# Editing an antibody Fv against a DUF423 domain-containing protein

The binder covers a mostly helical surface of its target, a DUF423 domain-containing protein, where a hydrophobic patch lies beside a cluster of positively charged side chains. Every complex described here is a computed model, and every binding outcome is a prediction drawn from those models rather than a measurement.

Target sequence: MSSGEVSGVGSFFNYVLFTNPITTSTTNALFSLTGISSITPKSETRIIQMAPDPLWKLAGNSGYLVKAAGASGALAVILGAYGAHTILPDKEKDEATKRAFQTANTYHSMHSLALLGAPLCRYPALTGGLMSLGIFMFCGTIYYAAVTGDNRLRKLTPVGGTCFILGWLSMVL

Starting antibody Fv: VH: QVQLQESGAEVMKPGASVKISCKATGYTITLYMTEWMKQRPGGGLEYIGEIFAQQGIIYYNEKFKGKATFTADTSSNTAYMQLSSLTSEDSAVYYCARDDFFTQYWGQGTTLTVSS VL: DIELTQSPATLSVTPGDSVSLSCRASQSVKKAIHWYQQKSHEPPRLLIKYTDYLMSGIPSRFSGSGSGTDFTLSINSVETEDFGMYFCGQEKQVVITFGGGTKLEIK

Folding the sequences together gives this model.
């Protein structure tokens, strides 16, 4: 009997919740208990349904991109909280600076998710590199200017935007 | 090659509005910041502000808030600056520029004369 | 706003002389000073970015130095094409500000 077979759209979330190393041991134990029968064998074909590999194994040499996406995503939440409590209420900062910070934080979160998807691409290092560079040069430069008042790096913001565009396009390859 | 072509000289009456254009060739305007500067007779340069059209990020010098309005038309690859409620103090040469980390390009300038 | 004071207002020299133009900021701009040249009826031309980074295509006789509040543009052996207006501009803050300029003219 096949149970726990995973197909379709939810494969990533199924990995996190069900096919990780902890749940895989349980599944394998249950799977092996179904293999015993008291029969007179003439020709017996047994179909043993193996648990799929955990998603973290399927990432292969691209697992570092999942870790980077996790770290970047956590930082995006932290900087969003910082923005809400420190940047946006500051009456001495102009509205353009506040809007830029919010845009940067939105893009930071969005492209952290894109970075999480990079291991699924034909060229994970290219996609992951472009997304990471975009986060650093688009979001990082805007954050730096908003926090410090030092605008020396803002000229790199458009390069970061270009990196994001190229990163998304690289997923089509 | 990168070029910024501004609209021609304007003679305007006090109280009117004018829209100065800055057409970019050799690059896509949404990928770079476009800056605007004012130079009055006597040579003094003033920064008016800048626009990053990709995300609508706009910075105005407080001195020009309410005076200048930046827009961009991506289909024509052209940035615009509108100056409202013109006075004789608005008579100047207006420049658009693209300023990158390592390179800079300027338009030829638009002379605005406001006289009664 | 950060004010930039340029001195002298006018500098009269003979071709071949070496000159220094001064730009003083009202507060520290670290190294975020740019130098521009402007000839009659032309837009400004960027010479030096970030105090001492010489732009591509600009002759090596131009150099910049300084830090904090005091900055210098140096021209070693002025040529006839170098006469015109010179401005400094700061990019430390969102609102870019410029100095009043130094006119370099033939003696």
């Amino acid at each position: 009997m096949s149970s726990g077979e995973v197909s379709g759209v939810g494969s990533f979330f199924n990995y996190v919740l069900f096919t990780n190393p902890i749940t895989t041991s349980t599944t394998n134990a249950l799977f092996s208990l179904t293999g015993i029968s008291s029969i007179t064998p003439k020709s017996e074909t047994r179909i043993i349904q193996m648990a799929p590999d955990p998603l973290w194994k399927l990432a292969g040499n691209s697992g570092y991109l999942v870790k980077a996406a996790g770290a970047s995503g956590a930082l995006a939440v932290i900087l969003g909280a910082y923005g809400a409590h420190t940047i946006l209420p500051d009456k001495e900062k102009d509205e353009a600076t506040k809007r830029a910070f919010q845009t940067a934080n939105t893009y930071h979160s969005m492209h952290s998710l894109a970075l999480l998807g990079a291991p699924l691409c034909r060229y994970p290092a290219l996609t992951g590199g472009l997304m990471s560079l975009g986060i650093f040069m688009f979001c990082g430069t805007i954050y730096y200017a908003a926090v410090t008042g030092d605008n020396r790096l803002r000229k790199l913001t458009p390069v970061g935007g270009t990196c994001f565009i190229l990163g998304w396009l690289s997923m089509v390859l | 090659q990168v070029q910024l072509q501004e609209s021609g000289a304007e003679v305007m009456k006090p109280g009117a509005s004018v829209k100065i254009s800055c057409k970019a060739t050799g690059y896509t305007i949404t990928l770079y910041m476009t800056e605007w500067m004012k130079q009055r007779p006597g040579g003094g340069l003033e920064y008016i502000g800048e626009i990053f059209a990709q995300q609508g990020i706009i910075y105005y010098n407080e001195k020009f808030k309410g005076k200048a309005t930046f827009t961009a038309d991506t289909s024509s690859n052209t940035a615009y600056m509108q100056l409202s409620s013109l006075t004789s103090e608005d008579s100047a040469v207006y420049y658009c520029a693209r300023d990158d980390f390592f390179t800079q390009y300027w338009g030829q300038g638009t002379t605005l004369t406001v006289s009664s | 706003d950060i004010e930039l004071t340029q001195s002298p207002a006018t500098l009269s020299v003979t071709p071949g002389d070496s000159v220094s133009l001064s730009c003083r900021a009202s507060q520290s701009v670290k190294k975020a000073i740019h130098w521009y040249q402007q000839k009659s009826h032309e837009p400004p031309r960027l010479l030096i970015k970030y105090t001492d980074y010489l732009m591509s295509g600009i002759p090596s006789r131009f150099s910049g130095s300084g830090s904090g509040t005091d900055f210098t543009l140096s021209i070693n052996s002025v040529e006839t094409e170098d006469f015109g207006m010179y401005f400094c501009g700061q990019e430390k803050q969102v609102v870019i500000t410029f100095g009043g300029g130094t006119k370099l003219e033939i003696k």

HC and LC mark residues of the binder's heavy and light chains, and numbering runs sequentially along each chain shown.

In the starting model, HC Glu35, HC Glu50 and LC Glu91 form salt bridges with target Arg154 and Lys155, and HC Asp99 also pairs with that lysine. HC Phe52 rests against target Phe138, Thr157 and Pro158, while the light chain covers the target loop holding Asn151 and Arg152. This Fv is the first working design, meaning the best so far, from which each variant is made and against which it is judged.

1. What does LC Q93E do, placing an acid in CDR-L3 where glutamine only grazes target Gly149, Asn151 and Arg154? The variant scores about level with the working design and is set aside. The glutamate makes no lasting contact with the target. A negative charge near a basic patch probably offers little unless it is placed where it can pair.

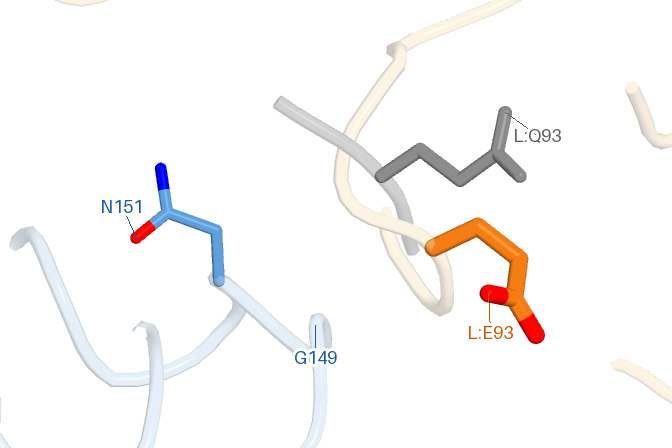
LC Q93E is shown with the old side chain in gray, the new one in orange, and target Gly149 and Asn151 in blue. Each close-up shows one of several predicted models, with close polar atoms joined by dashes; only those that persist from model to model count as bonds in the text.

2. How does the design respond to HC L31W with LC Y50E? HC Leu31 in CDR-H1 brushes target Pro158, Thr162 and Ile165, while LC Tyr50 in CDR-L2 lies against target Arg152 and hydrogen-bonds to its backbone. The variant is predicted to bind more weakly, and neither edit is kept. Its pose is too uncertain to reveal new contacts. Tryptophan may be too bulky, or glutamate may fail to replace the tyrosine's packing, but the two effects cannot be separated.

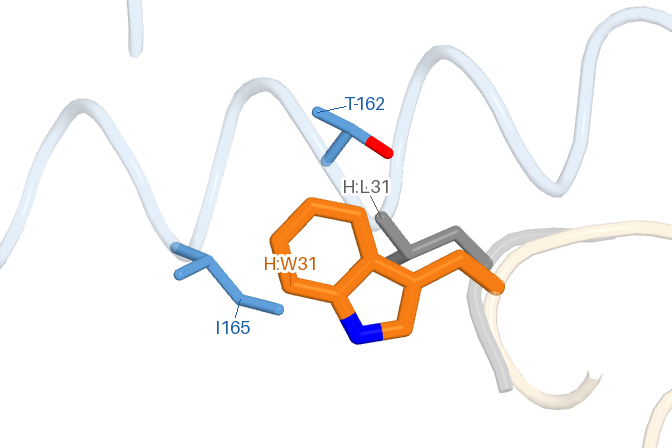
HC L31W is shown beside target Thr162 and Ile165.

3. What if the same lightly engaged leucine becomes an acid, HC L31D, while HC D100E lengthens a CDR-H3 acid that just reaches target Lys155? Predicted binding is essentially unchanged, so the working design stands. HC Asp31 skims target Pro158 and Thr162, HC Glu100 remains marginal to target Lys155, and LC Tyr50 loses its hydrogen bond to target Arg152. Both edited side chains seem too peripheral for these changes to matter much.

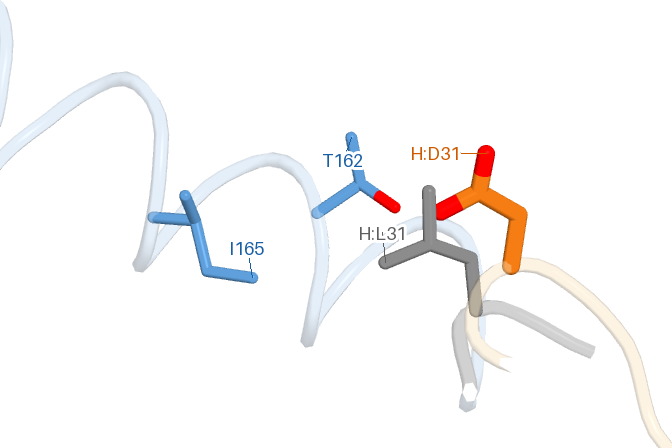
HC L31D is shown with target Thr162 and Ile165.

4. HC Gln55 in CDR-H2 hydrogen-bonds to target Tyr107 and packs against both that ring and target Phe138, so what follows when HC Q55A trims it to a methyl group? The variant scores above the working design and takes its place. Alanine keeps only the contact with target Phe138. A small nonpolar group may suit this aromatic patch better than a flexible amide, whose hydrogen bond need not repay the cost of shedding water.

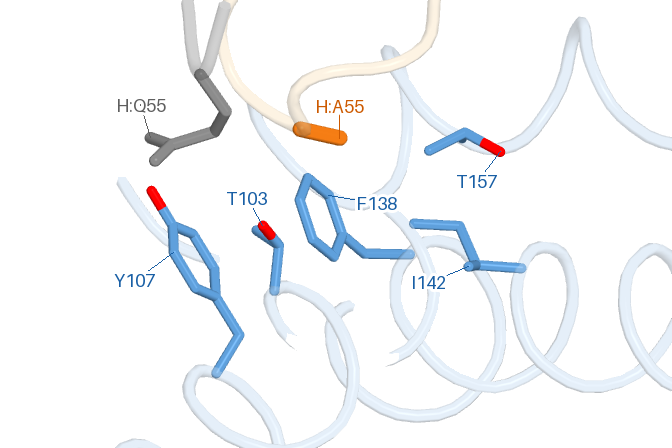
HC Q55A is shown among target Thr103, Tyr107, Phe138, Ile142 and Thr157.

5. What comes of HC G56A and HC I57T, just along the same loop? The glycine lightly meets target Ala96, and the isoleucine sits against target Ile142 and Thr157. The pair makes no clear difference to predicted binding and is left behind. HC Ala56 now reaches target Arg99, while HC Thr57 keeps target Ile142 but gives up target Thr157. A small gain may offset a small loss, or neither may matter.

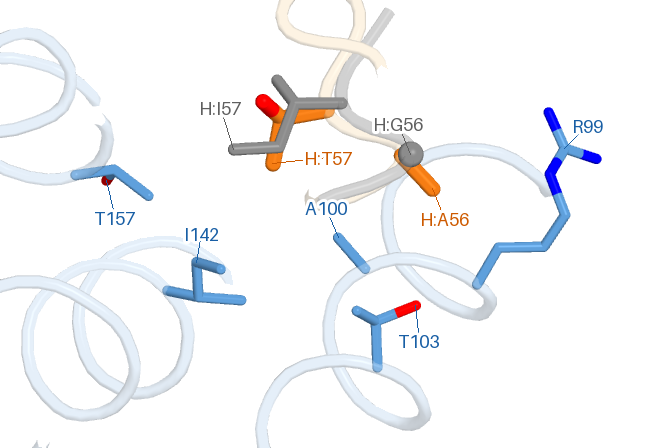
HC I57T and HC G56A are shown with target Arg99, Ala100, Thr103, Ile142 and Thr157.

6. What happens when HC E50G and HC D99N replace two acids with neutral residues? HC Glu50 in CDR-H2 packs against target Arg154 and forms a salt bridge with it, and HC Asp99 in CDR-H3 pairs with target Lys155. This variant scores far below the working design and is dropped. No reliable pose emerges. Removing both charges plausibly leaves the basic cluster short of partners, and glycine may also loosen the backbone, but the result does not show that each acid is needed.

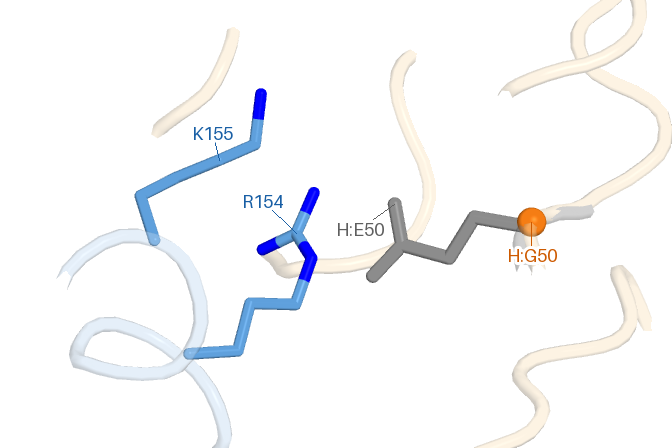
HC E50G is shown near target Arg154 and Lys155, with the variant laid onto the earlier design's pose.

7. How does HC F52W fare alongside LC K30Q? The CDR-H2 phenylalanine lies on target Phe138, Thr157 and Pro158, whereas the CDR-L1 lysine has no consistent partner in the working design. The variant is predicted to bind far more weakly, and both edits are discarded. It cannot be placed on the target with confidence. Since the lysine contributes little contact, the likelier explanation is that tryptophan overfills the phenylalanine's space, though neither edit is tested alone.

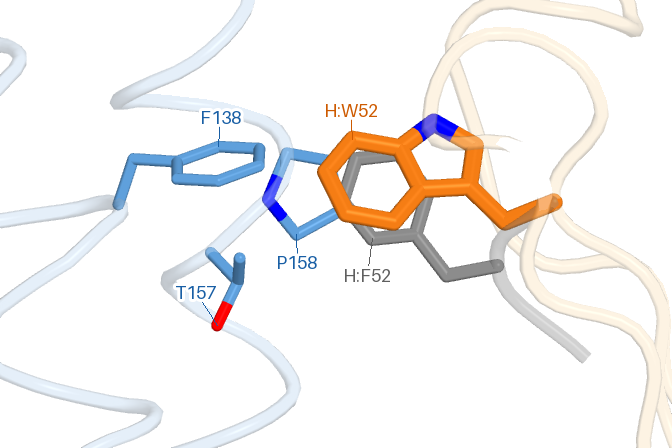
HC F52W is shown with target Phe138, Thr157 and Pro158.

8. Does it matter if HC I58S puts a small polar residue in CDR-H2 where isoleucine only brushes target Ala96? The two designs score about the same, and isoleucine stays. Serine makes the same glancing contact, which suggests that this side chain does little at the interface.

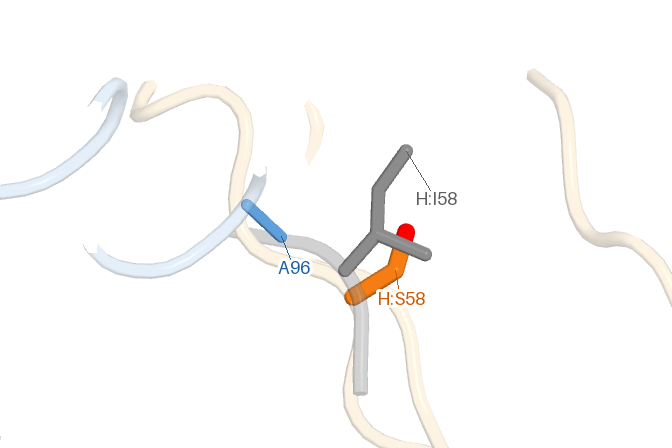
HC I58S is shown next to target Ala96.

9. What about its neighbour, where HC Y59T removes a ring that at this stage only grazes target Asn151? Predicted binding holds steady, and the edit is not carried forward. Threonine finds no stable contact, while HC Ile57 picks up packing against target Ala100. The loop appears able to absorb the change with a small adjustment.

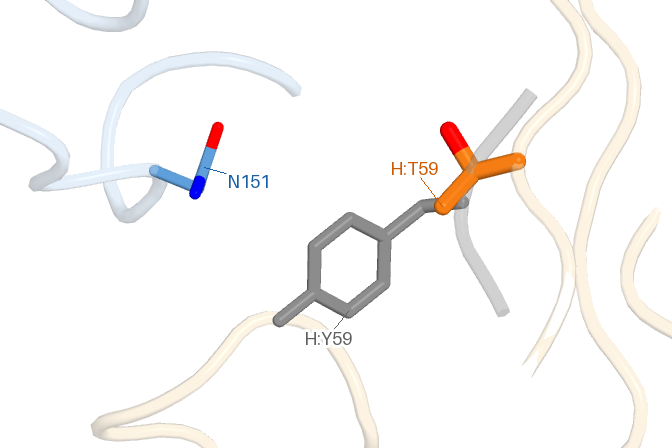
HC Y59T is shown near target Asn151.

10. What is the effect of exchanging two aromatic rings for leucines, through HC F52L and HC F101L? HC Phe52 covers target Phe138, Thr157 and Pro158, and HC Phe101 in CDR-H3 meets target Lys155, Leu156 and Val159. The variant scores on a par with the working design, which remains in place. The leucines lose target Phe138 and Val159 respectively but hold the other contacts. A smaller hydrophobic side chain thus seems adequate at both sites.

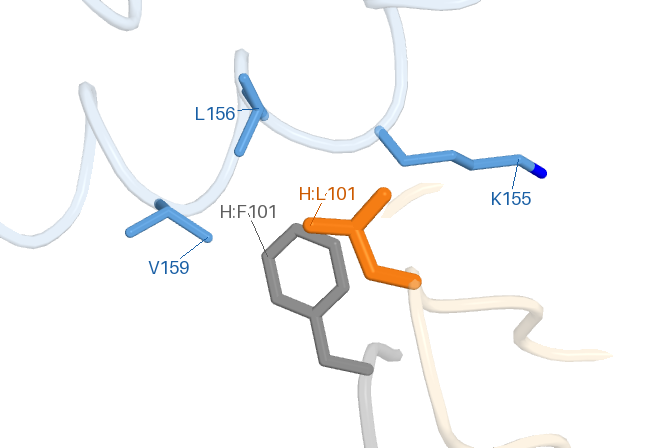
HC F101L is shown with target Lys155, Leu156 and Val159.

11. What if HC F101L is paired instead with LC E91D? The phenylalanine still lies against target Lys155, Leu156 and Val159, and the CDR-L3 glutamate forms salt bridges with target Arg154 and Lys155. This variant is predicted to bind far more tightly, and both edits enter the working design. HC Leu101 keeps target Lys155 and Leu156, and LC Asp91 pairs only with that lysine. Nearby, LC Lys92 gains packing against target Asp150 and Arg152, as does LC Ile96 against target Arg154. The shorter acid may let CDR-L3 settle closer. The leucine brought no gain in the previous pairing, which points toward the aspartate, although the edits may act together.

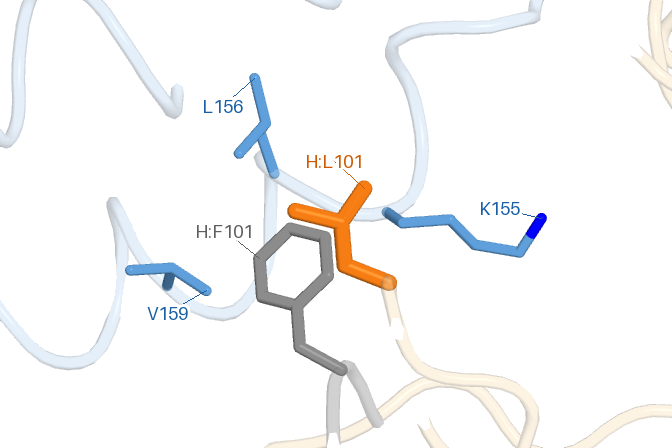
HC F101L is drawn beside target Lys155, Leu156 and Val159.

12. Where do HC A55S and LC D91E lead, adding a hydroxyl to the alanine against target Phe138 and lengthening the acid paired with target Lys155? The variant scores far below the working design, so alanine and aspartate remain. HC Ser55 touches target Tyr107 and Phe138, LC Glu91 regains its salt bridge to target Arg154, and HC Ile57 and HC Tyr59 add packing. However, HC Met33 loses target Pro158 and LC Lys92 loses target Arg152. The contacts alone do not explain so large a fall. It fits a preference for the shorter acid, but a polar serine on the aromatic patch could also contribute.

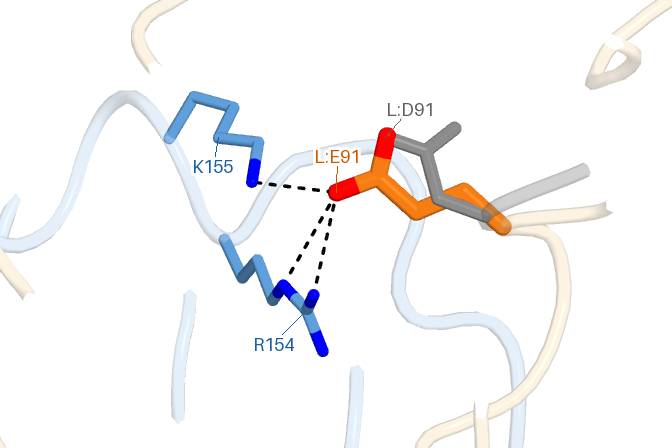
LC D91E is shown with target Arg154 and Lys155.

13. How do HC L101K and LC A32I play out, given that the leucine rests on target Lys155 and Leu156 and the CDR-L1 alanine on target Arg152? The variant is predicted to bind far more weakly and is not kept. Neither new side chain holds a steady contact. HC Gln54, HC Tyr59 and LC Lys92 also lose their packing against target Gly161, Ala96 and Asp150, respectively. Lysine may be repelled by the basic cluster, and isoleucine may not fit where alanine did. Either could shift the whole binder.

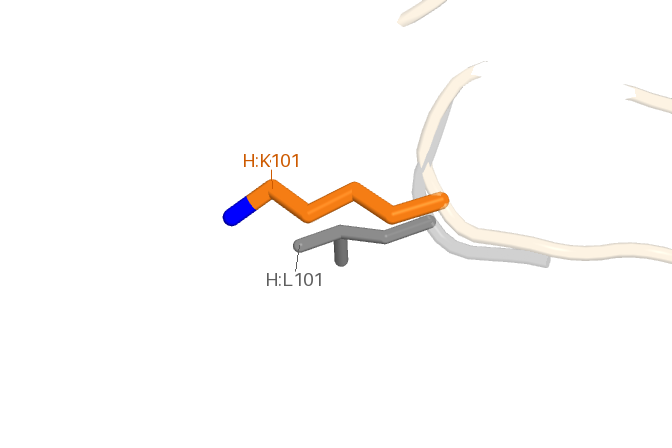
HC L101K is shown with the old binder laid onto the new pose and no target residue close enough to be drawn.

14. What results from HC E50R, which reverses the charge of an acid paired with target Arg154, together with HC I57L, which reshapes a side chain now resting on target Ala100? The variant scores above the working design, and both edits are adopted. HC Leu57 spreads across target Arg99, Ala100 and Thr103. HC Arg50 sits near the like charge of target Arg154, which gains a salt bridge to HC Asp99 and loses its packing with LC Ile96. Target Lys155 gains a hydrogen bond from LC Tyr50, though it also lies near LC Lys49. Broader packing and rearranged pairing may outweigh the repulsion, but neither edit can be credited alone.

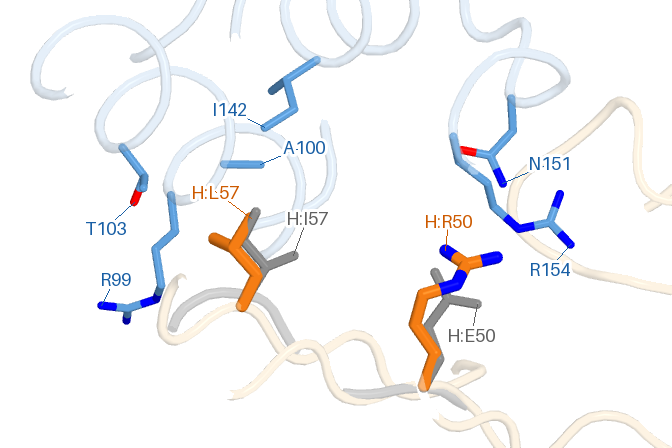
HC I57L and HC E50R are shown with target Arg99, Ala100, Thr103, Ile142, Asn151 and Arg154.

The best design overall carries HC E50R, HC Q55A, HC I57L, HC F101L and LC E91D. It scores far above the starting Fv, and its interface is modelled with confidence.

Final sequence: VH: QVQLQESGAEVMKPGASVKISCKATGYTITLYMTEWMKQRPGGGLEYIGRIFAQAGLIYYNEKFKGKATFTADTSSNTAYMQLSSLTSEDSAVYYCARDDLFTQYWGQGTTLTVSS VL: DIELTQSPATLSVTPGDSVSLSCRASQSVKKAIHWYQQKSHEPPRLLIKYTDYLMSGIPSRFSGSGSGTDFTLSINSVETEDFGMYFCGQDKQVVITFGGGTKLEIK

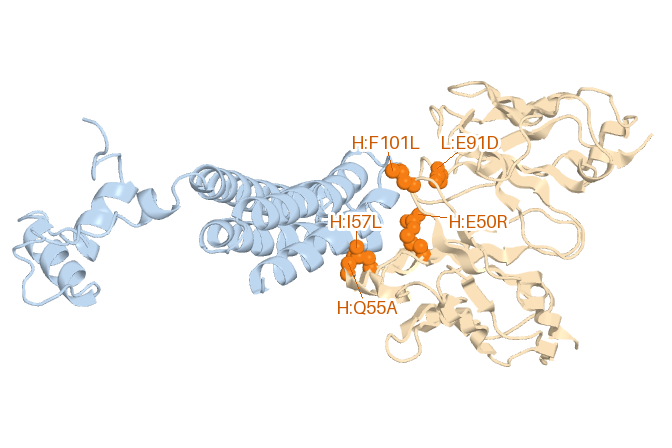
The whole final complex is shown with the target in pale blue, the binder in pale orange, and side chains that differ from the start as orange spheres.

Against this target, the predictions favor well-placed acids around target Arg154 and Lys155, supplied by HC Glu35, HC Asp99 and LC Asp91. Reach appears to matter as well as charge, with aspartate the likely preference at LC position 91. HC position 50 need not be acidic, at least when HC Asp99 and HC Leu57 are present.

On the neighbouring helices, the predictions favor nonpolar side chains of fitting size. The only gain traced to a single edit is the small HC Ala55 against target Phe138. HC Met33 and HC Phe52 cover target Thr157 and Pro158, HC Leu57 lies along the helix around target Ala100, and HC Leu101 meets target Leu156. On the target loop, LC Ala32 and LC Lys92 pack against Arg152, and the backbone of LC Lys92 hydrogen-bonds to that of target Asn151.

The changes to avoid all come from paired edits, so each is a caution rather than a rule. The predictions disfavor variants that neutralize HC positions 50 and 99 together, put tryptophan at HC position 31 or 52, or put serine at HC position 55 while lengthening the acid at LC position 91. The same goes for those with lysine at HC position 101, isoleucine at LC position 32 or glutamate at LC position 50. The edits tried at HC positions 58 and 59 and LC position 93 change little, so the predictions favor attention to fit at the basic cluster and the hydrophobic patch beside it.